A protein surface that mixes long, positively charged side chains with nonpolar ones sets a binder two chemical tasks at once. The charges give up water reluctantly and need polar partners, while the nonpolar groups reward a close fit. Such a site occurs on the target here, a PIN-domain protein from Spirochaetales that is predicted to bind nucleic acids; the sequence may represent just one of its domains. None of the binders described has been made or assayed, and all structures and binding effects are computed.

Target sequence: MSEIIIDSVCILEFLLNRKSKEVVQNTVGKSRLLAPDCLPCEIGNAVSKLIKKSLITVVDGVAVYHELARIPIRFIEPDIPSSIVIAGESGCSAYEAYYISLAKQLSLPLFTMNENMKEIAISRGVKCL

Starting binder, a miniprotein of 88 residues: MSSKEQLKKAFRKVSEEDLRDVLEDYREWVEEYKAQGKLTRKKAALYLSGLFFMWGYPDIDIDEVEESSASTDPEKVIEYLEEVLAER

Predicted complex (target, then binder):
């Protein structure tokens, strides 16, 4: 059974039926999905921004968040000290560091559409899909 | 129909190979969440429904499976999965 670390942008593309949904589905396949346990909060934040821009309604935003619960994701508590080191050394955000740190710790490939996260992950020996 | 009957009916729609993969994933997930004190019936029901969707069974009544699993101890759900596999 293959396992991958998946970021919040990939999940949001799927939940909002965006242009990249098919790419996300094809890349994920039947893999087990893992993510830092901050991912639900990131989705909530992204949805709130879309509502503020009047791109979706409040009702739609709540529905999108409920659909997150139907995706079988294993949420892992991030190693905060390791993530701080990565962020400090690479200049990435804390959120980017959580994904990179988890992928390194578990020796798993990272699936992300965030180019900054991808470049830093690769430089640290993480395989990216 | 009882929750047991509803769950086993749904599980029988899944191929033997896919059901084994779903069972293995679900069993490991339940064990991990139980060990961390995070396991609830609702979380387990949602995870299992998501597995069926990912394994290519979107036509299984997700609401029925979700409701039946949410009313059932996850370890009993594992027993029902094992029982269906044993029928084959």
């Amino acid at each position: 059974m293959s396992e991958i670390i998946i970021d919040s942008v990939c999940i949001l593309e799927f939940l909002l039926n965006r242009k990249s949904k098919e790419v996300v589905q094809n890349t994920v396949g039947k893999s087990r999905l893992l993510a830092p346990d901050c991912l639900p909060c990131e989705i909530g934040n992204a949805v709130s921004k879309l509502i503020k821009k009047s791109l979706i309604t409040v009702v739609d935003g709540v529905a999108v968040y409920h659909e997150l619960a139907r995706i079988p994701i294993r949420f892992i508590e991030p190693d905060i000290p390791s993530s701080i080191v990565i962020a400090g050394e690479s200049g990435c955000s804390a959120y980017e560091a959580y994904y990179i740190s988890l992928a390194k710790q578990l020796s798993l490939p990272l699936f992300t559409m965030n180019e900054n996260m991808k470049e830093i992950a690769i430089s640290r020996g993480v395989k990216c899909l | 129909m009882s929750s047991k009957e509803q769950l086993k009916k749904a599980f029988r729609k899944v191929s033997e190979e896919d059901l084994r993969d779903v069972l293995e994933d679900y069993r490991e997930w339940v064990e991990e969440y139980k060990a961390q004190g995070k396991l609830t019936r609702k979380k387990a029901a949602l995870y299992l429904s998501g597995l069926f969707f990912m394994w290519g069974y979107p036509d299984i009544d997700i609401d029925e499976v979700e409701e039946s699993s949410a009313s059932t101890d996850p370890e009993k759900v594992i027993e029902y999965l094992e029982e269906v596999l044993a029928e084959r």

In the starting model, the binder's helix 2 forms salt bridges with the target's Lys30, Arg32 and Arg74. Helix 3 lies against the target's Phe14, Leu33 and Pro72, and helix 4 reaches its Arg70. Mutations always refer to the binder, and each variant is compared with the parent sequence, the best design up to that point.

## Variant 1: D25H

Following D25H, the complex is predicted to be less stable. In the parent sequence, Asp25 of helix 2 pairs with the target's Arg32 and Arg74 and also makes a backbone hydrogen bond to Arg74. Histidine is larger and mostly neutral, and the variant has no reliable docked position. The carboxylate probably anchors this particular binding arrangement.

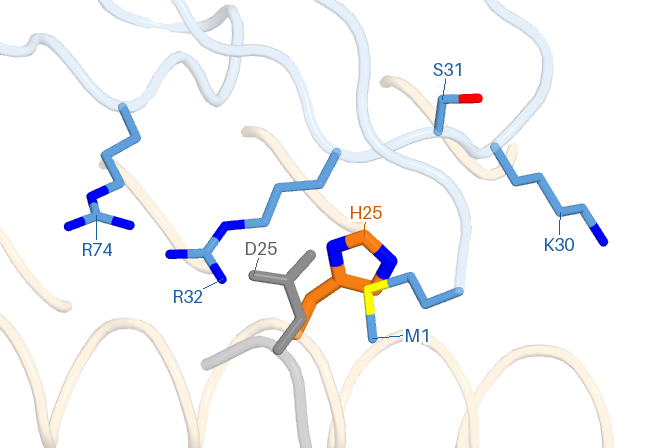
D25H near the target's Lys30, Arg32 and Arg74, with the old side chain in gray, the new one in orange and target residues in blue. In every panel, a dashed line is a polar contact in that particular model; the text goes by what most predictions agree on, which may be fewer bonds.

## Variant 2: D25Y

The model suggests that D25Y leaves affinity lower than before. Tyrosine can stack against arginine but cannot balance its charge, and again the binder's placement is uncertain. At this stage, an aromatic ring seems a poor exchange for the salt bridges of Asp25.

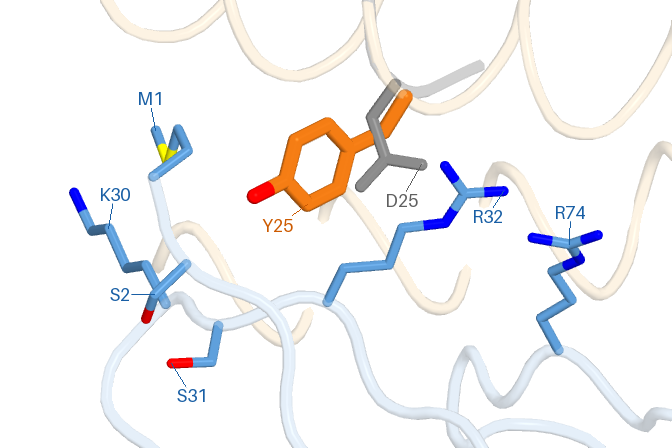
D25Y with the target's Met1, Lys30, Arg32 and Arg74.

## Variant 3: W29D + M54D + E66F

The computed outcome of W29D + M54D + E66F is a loss of engagement. The binder gives up Trp29, which rests on the target's Arg74; Met54, which lies against its Lys30, Leu33 and Pro72; and Glu66, which pairs with its Arg70. No dependable complex emerges. Burying aspartate among nonpolar groups at position 54 is a plausible cost, though the three mutations cannot be separated.

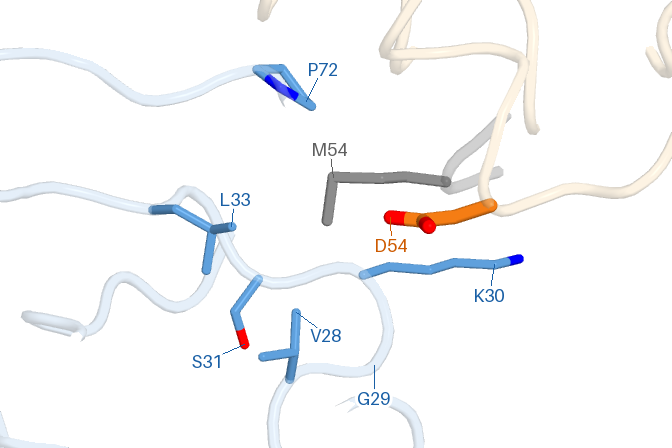
M54D near the target's Val28, Leu33 and Pro72, with the variant superimposed on the earlier design's pose.

## Variant 4: Y47K + L51Q + E66F

Introduced into this binder, Y47K + L51Q + E66F is a predicted setback. Tyr47 and Leu51 of helix 3 both cover the target's Pro72, and Tyr47 also hydrogen-bonds to its Arg74. More polar replacements may cover the proline less well, while Phe66 cannot form a salt bridge. With the docking unresolved, these remain inferences.

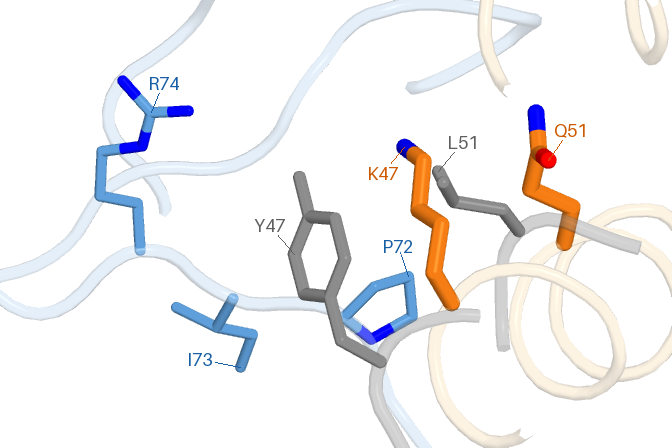
Y47K and L51Q beside the target's Pro72, Ile73 and Arg74.

## Variant 5: D18M + Y47M + E66K

Swapped into the parent sequence, D18M + Y47M + E66K is expected to impair binding. The binder loses the acids facing the target's Lys30 and Arg70, along with the hydroxyl of Tyr47, and the model cannot place it securely. A lysine at position 66 may also repel Arg70. The parent sequence is still the starting design.

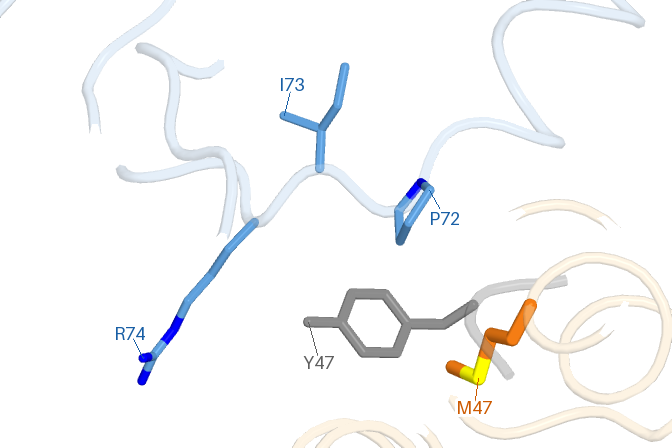
Y47M beside the target's Pro72, Ile73 and Arg74.

## Variant 6: F53W

F53W leaves the predicted hold on the target tighter. Position 53 in helix 3 contacts the target's Phe14 both before and after, and the broader indole ring probably covers that aromatic partner better. Contacts with the target's Arg70 also rearrange: the binder's Leu46 and Asp61 engage it as Glu66 lets go. Since the mutation stands alone, the gain belongs to it, and it is carried forward.

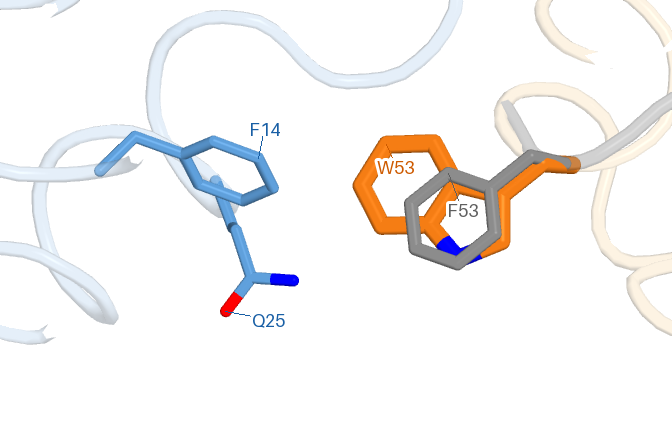
F53W with the target's Phe14 and Gln25.

## Variant 7: D25H + M54L + S71N

Following D25H + M54L + S71N, the modelled complex is more stable. The binder shifts on the target. His25, lacking the aspartate's salt bridges, now rests on the target's Met1 and hydrogen-bonds to the backbone of its Lys30. Where Met54 in the parent sequence touches only Pro72, Leu54 reaches the target's Phe14, Val28, Leu33 and Pro72, and makes a backbone hydrogen bond to its Gln25. Position 71 has no persistent contact in either form.

The binder's Glu32 also picks up Arg32 on the target, while its Glu28 and Trp29 release Arg74. D25H was unfavorable alone in the starting design, so its effect appears to depend on context; better nonpolar packing may support an arrangement that accommodates histidine. All three mutations are kept.

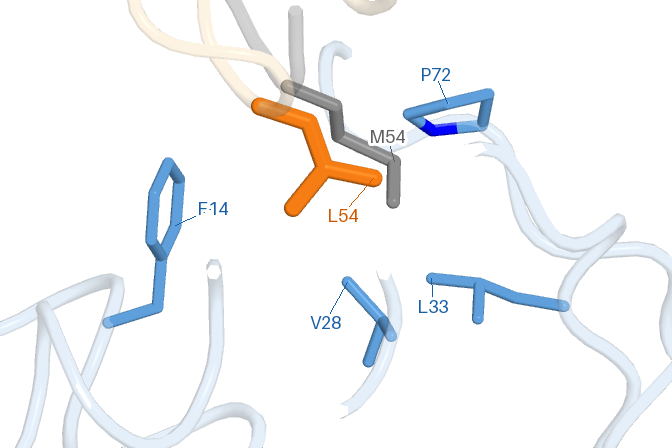
M54L among the target's Phe14, Val28, Leu33 and Pro72, with the old binder superimposed on the new pose.

## Variant 8: Y47Q + I62E + E66I

The model suggests that Y47Q + I62E + E66I leaves affinity much lower than before. Gln47 still meets the target's Pro72, but without an aromatic face. In helix 4, Glu62 trades nonpolar contact with the target's Arg70 for a salt bridge. Glu66, which pairs with that arginine again in the parent sequence, becomes an isoleucine that scarcely reaches it. The contacts alone do not explain so large a loss.

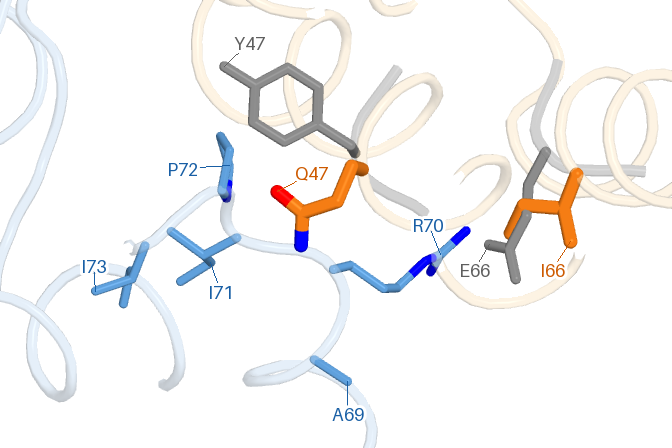
Y47Q and E66I near the target's Ala69, Arg70 and Pro72.

## Variant 9: D21I + E31R + Q36E

The predicted outcome of D21I + E31R + Q36E is improved engagement. All three lie in helix 2. Ile21 exchanges a salt bridge with the target's Lys30 for packing against it, which the lysine's hydrocarbon stem permits. Glu36 reaches the target's Arg74, where glutamine had no lasting contact, and position 31 stays clear of the interface. The binder's His25 also gains contact with the target's Arg32 as Glu28 loses its bridge there. The new ion pair at position 36 is a likely contributor, though it is not tested alone. This variant becomes the parent sequence.

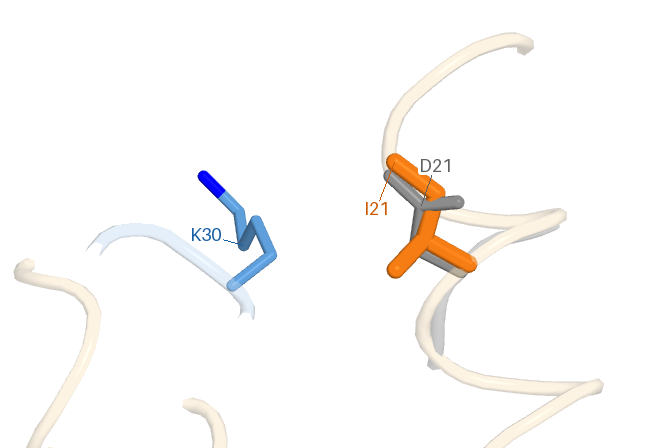
D21I beside the target's Lys30.

## Variant 10: E24H + Y57W + D63F

Introduced into this binder, E24H + Y57W + D63F is a computed setback. His24 keeps the glutamate's contact with the target's Met1, and Trp57, in a loop, settles on the Lys30 that tyrosine only grazes. Phe63 lies against the target's Arg70 but gives up the salt bridge of Asp63. The added packing may not repay the removal of two acids opposite a basic surface.

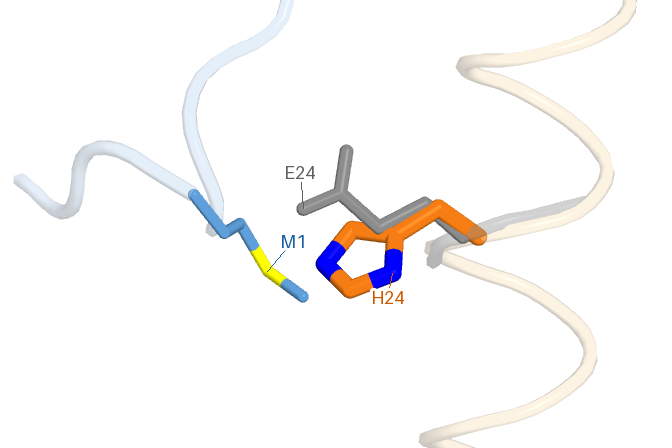
E24H beside the target's Met1.

## Variant 11: L46W + Y47K + G50F

Swapped into the parent sequence, L46W + Y47K + G50F is predicted to impair binding severely. The binder's Leu46 and Tyr47 lie on the target's Arg70 and Pro72 respectively, and Gly50 brushes both. No credible docking survives. A glycine so near the target may leave little room for a ring, and tryptophan adds further bulk to the same face of helix 3.

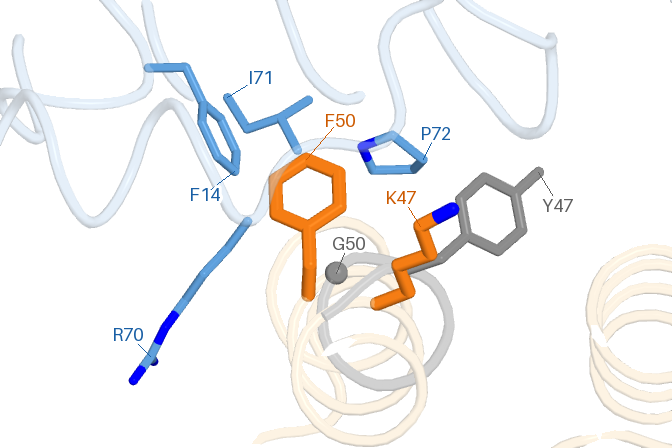
G50F and Y47K near the target's Phe14, Arg70 and Pro72.

## Variant 12: Y33F + L46R + Y47R

Y33F + L46R + Y47R leaves the modelled hold on the target about as it was. Phe33 loses the tyrosine's faint contact with the target's Arg74. Arg46 forms a salt bridge with the target's Glu67 and a hydrogen bond to the backbone of its His66, but sits against the like charge of its Arg70. Arg47 still covers Pro72 and adds a hydrogen bond to the target's backbone at Ala69, perhaps because the flat guanidinium group can partly stand in for a ring. Gains and costs seem to cancel, and the parent sequence is retained.

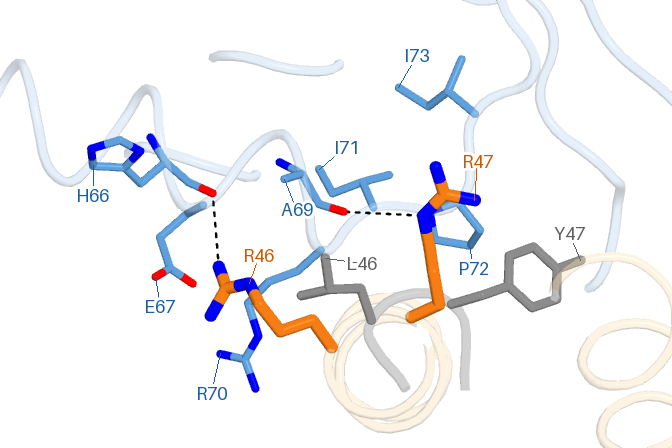
L46R and Y47R with the target's His66, Glu67, Ala69, Arg70 and Pro72.

## Variant 13: E28Y + L54E + I62L

Following E28Y + L54E + I62L, the complex is predicted to be far less stable. In the parent sequence, Glu28 touches the target's Met1, Ile62 skims its Arg70, and Leu54 nestles among its Phe14, Leu33 and Pro72. The variant finds no well-defined position. As with the earlier aspartate, a carboxylate in the nonpolar surroundings of position 54 is the chief suspect, although neither acid is tried alone.

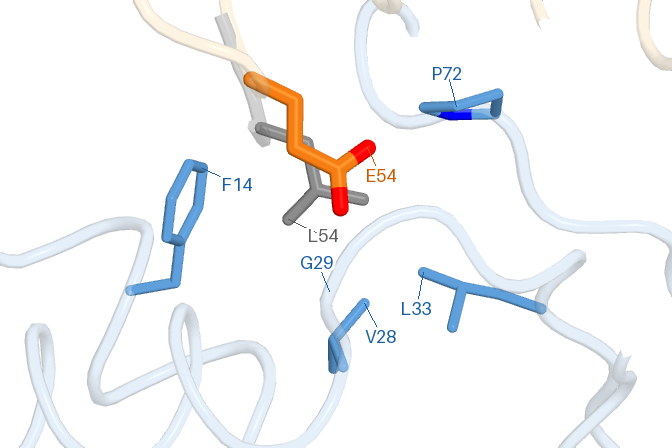
L54E among the target's Phe14, Val28, Leu33 and Pro72.

## Variant 14: E24Y + W55Y + D63S

The model suggests that E24Y + W55Y + D63S lowers affinity. Tyr24 remains on the target's Met1. Tyr55 still lies against the target's Lys30, with its hydrogen bond moved from the backbone of Gly29 to that of Lys30. Ser63 no longer reaches the target's Arg70, and the binder's Leu54 loses hold of Leu33 and Gln25 on the target. Removal of the Asp63 salt bridge again accompanies a decline, but so does the replacement of Glu24.

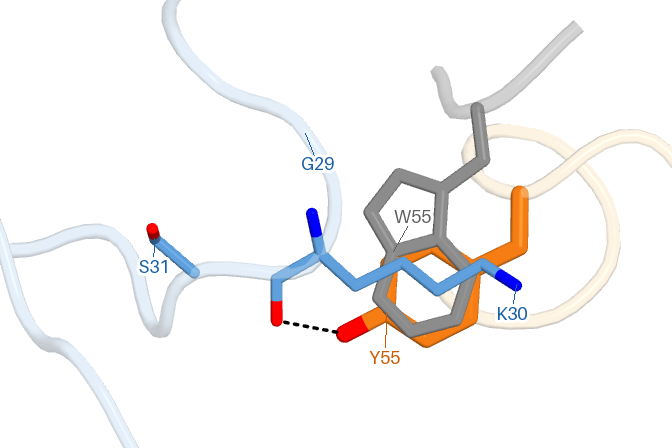
W55Y beside the target's Gly29, Lys30 and Ser31.

## Variant 15: E24V + H25V + E66G

The computed outcome of E24V + H25V + E66G is a large loss of engagement. Both valines touch the target's Met1, but Val25 lacks the histidine's contact with Arg32 and its hydrogen bond to the Lys30 backbone. Gly66 abandons the salt bridge to the target's Arg70. Valine and especially glycine are also poorer helix formers than glutamate, which may compound the damage.

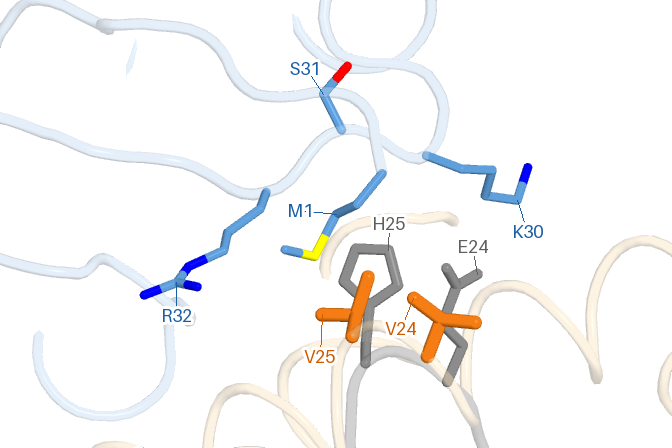
H25V and E24V near the target's Met1, Lys30, Ser31 and Arg32.

## Variant 16: S15P + L51I + I62V

Introduced into this binder, S15P + L51I + I62V is a predicted improvement. The direct contacts hardly change: loop position 15 stays away from the target, Ile51 sits on its Pro72 as leucine does, and Val62 remains marginal to its Arg70. Elsewhere, the binder's His25, Glu28 and Glu32 gain packing against the target's Ser31, Arg32 and Arg74 respectively, while Ile21 and Leu54 shed some contacts. A stiffer loop or a subtly reseated helix could be responsible, but the contacts do not settle the cause. The three mutations are carried forward.

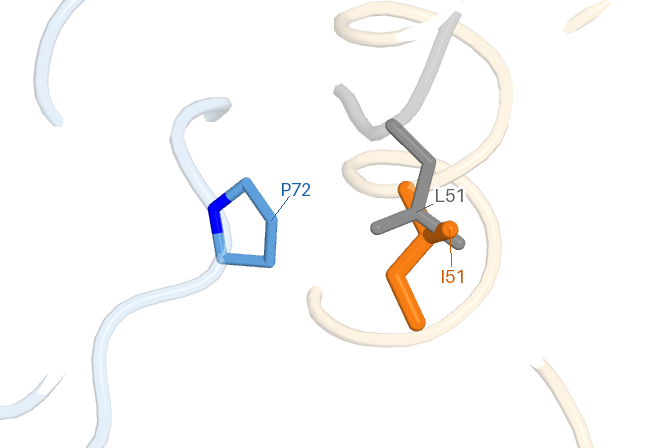
L51I against the target's Pro72.

## Variant 17: S49A + D59E + K76E

Swapped into the parent sequence, S49A + D59E + K76E is expected to weaken binding. None of these positions, in helix 3, a loop and helix 5, holds a steady contact with the target before or after. Yet the binder's Glu28 slips off the target's Arg32, and its Tyr33 loses a hydrogen bond to the backbone of the target's Phe75. The effect is presumably indirect, and the parent sequence stands.

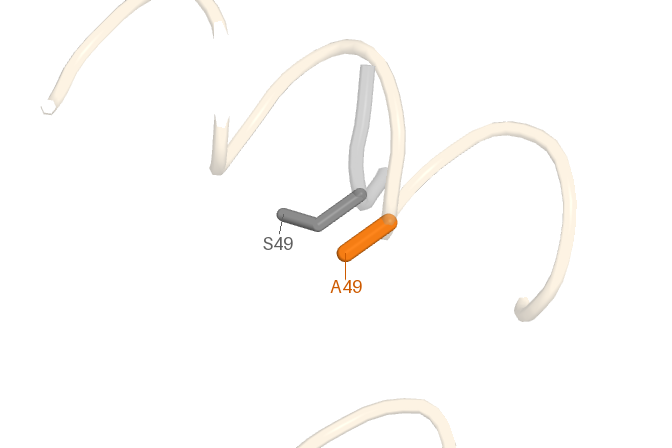
S49A, with no target residue close enough to be drawn.

## The resulting design

The best design is variant 16, which combines S15P + D21I + D25H + E31R + Q36E + L51I + F53W + M54L + I62V + S71N. It is predicted to bind far better than the starting design, with a confidently modelled interface.

Final sequence: MSSKEQLKKAFRKVPEEDLRIVLEHYREWVREYKAEGKLTRKKAALYLSGIFWLWGYPDIDVDEVEESSANTDPEKVIEYLEEVLAER

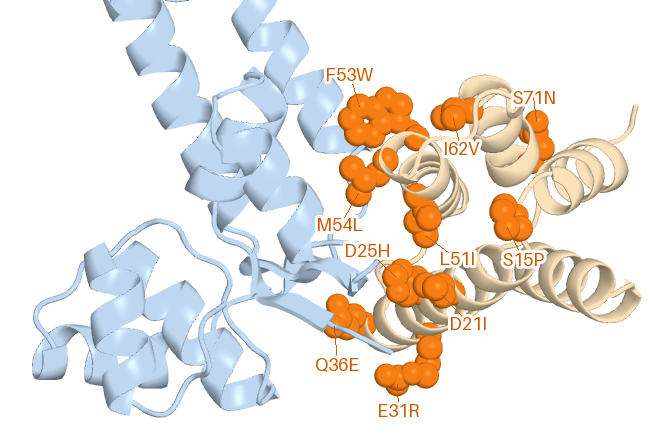
The whole final complex, with the target in pale blue, the binder in pale orange and side chains that differ from the start as orange spheres.

## What the target asks of a binder

The predictions favor nonpolar side chains on helix 3 over the target's Phe14 and Pro72. Tryptophan at binder position 53 has the clearest support, being the only gain from a single mutation. Leucine at 54, isoleucine at 51 and tyrosine at 47 complete the patch, although arginine at 47 is tolerated in one combination.

Around it, the models favor acids that meet the target's basic residues: Asp18 for Lys30, Glu32 for Arg32 and Arg74, Glu36 for Arg74, and Asp63 for Arg70. The binder's Trp29 and Tyr33 lie against Arg74, its Trp55 against Lys30, and its Lys38 pairs with the target's Glu77. Position 25 depends on the arrangement, with aspartate preferred in the starting one and histidine fitting the shifted one, beside Glu28 on the target's Met1 and Arg32.

The predictions argue against an acid at position 54, added bulk at 46 and 50 together, and replacement of the acids at 24, 63 or 66. These cautions all come from combined mutations, so they are less certain for any one position. Nor is added negative charge enough in itself: the acids favored here are mostly those placed within reach of a basic partner.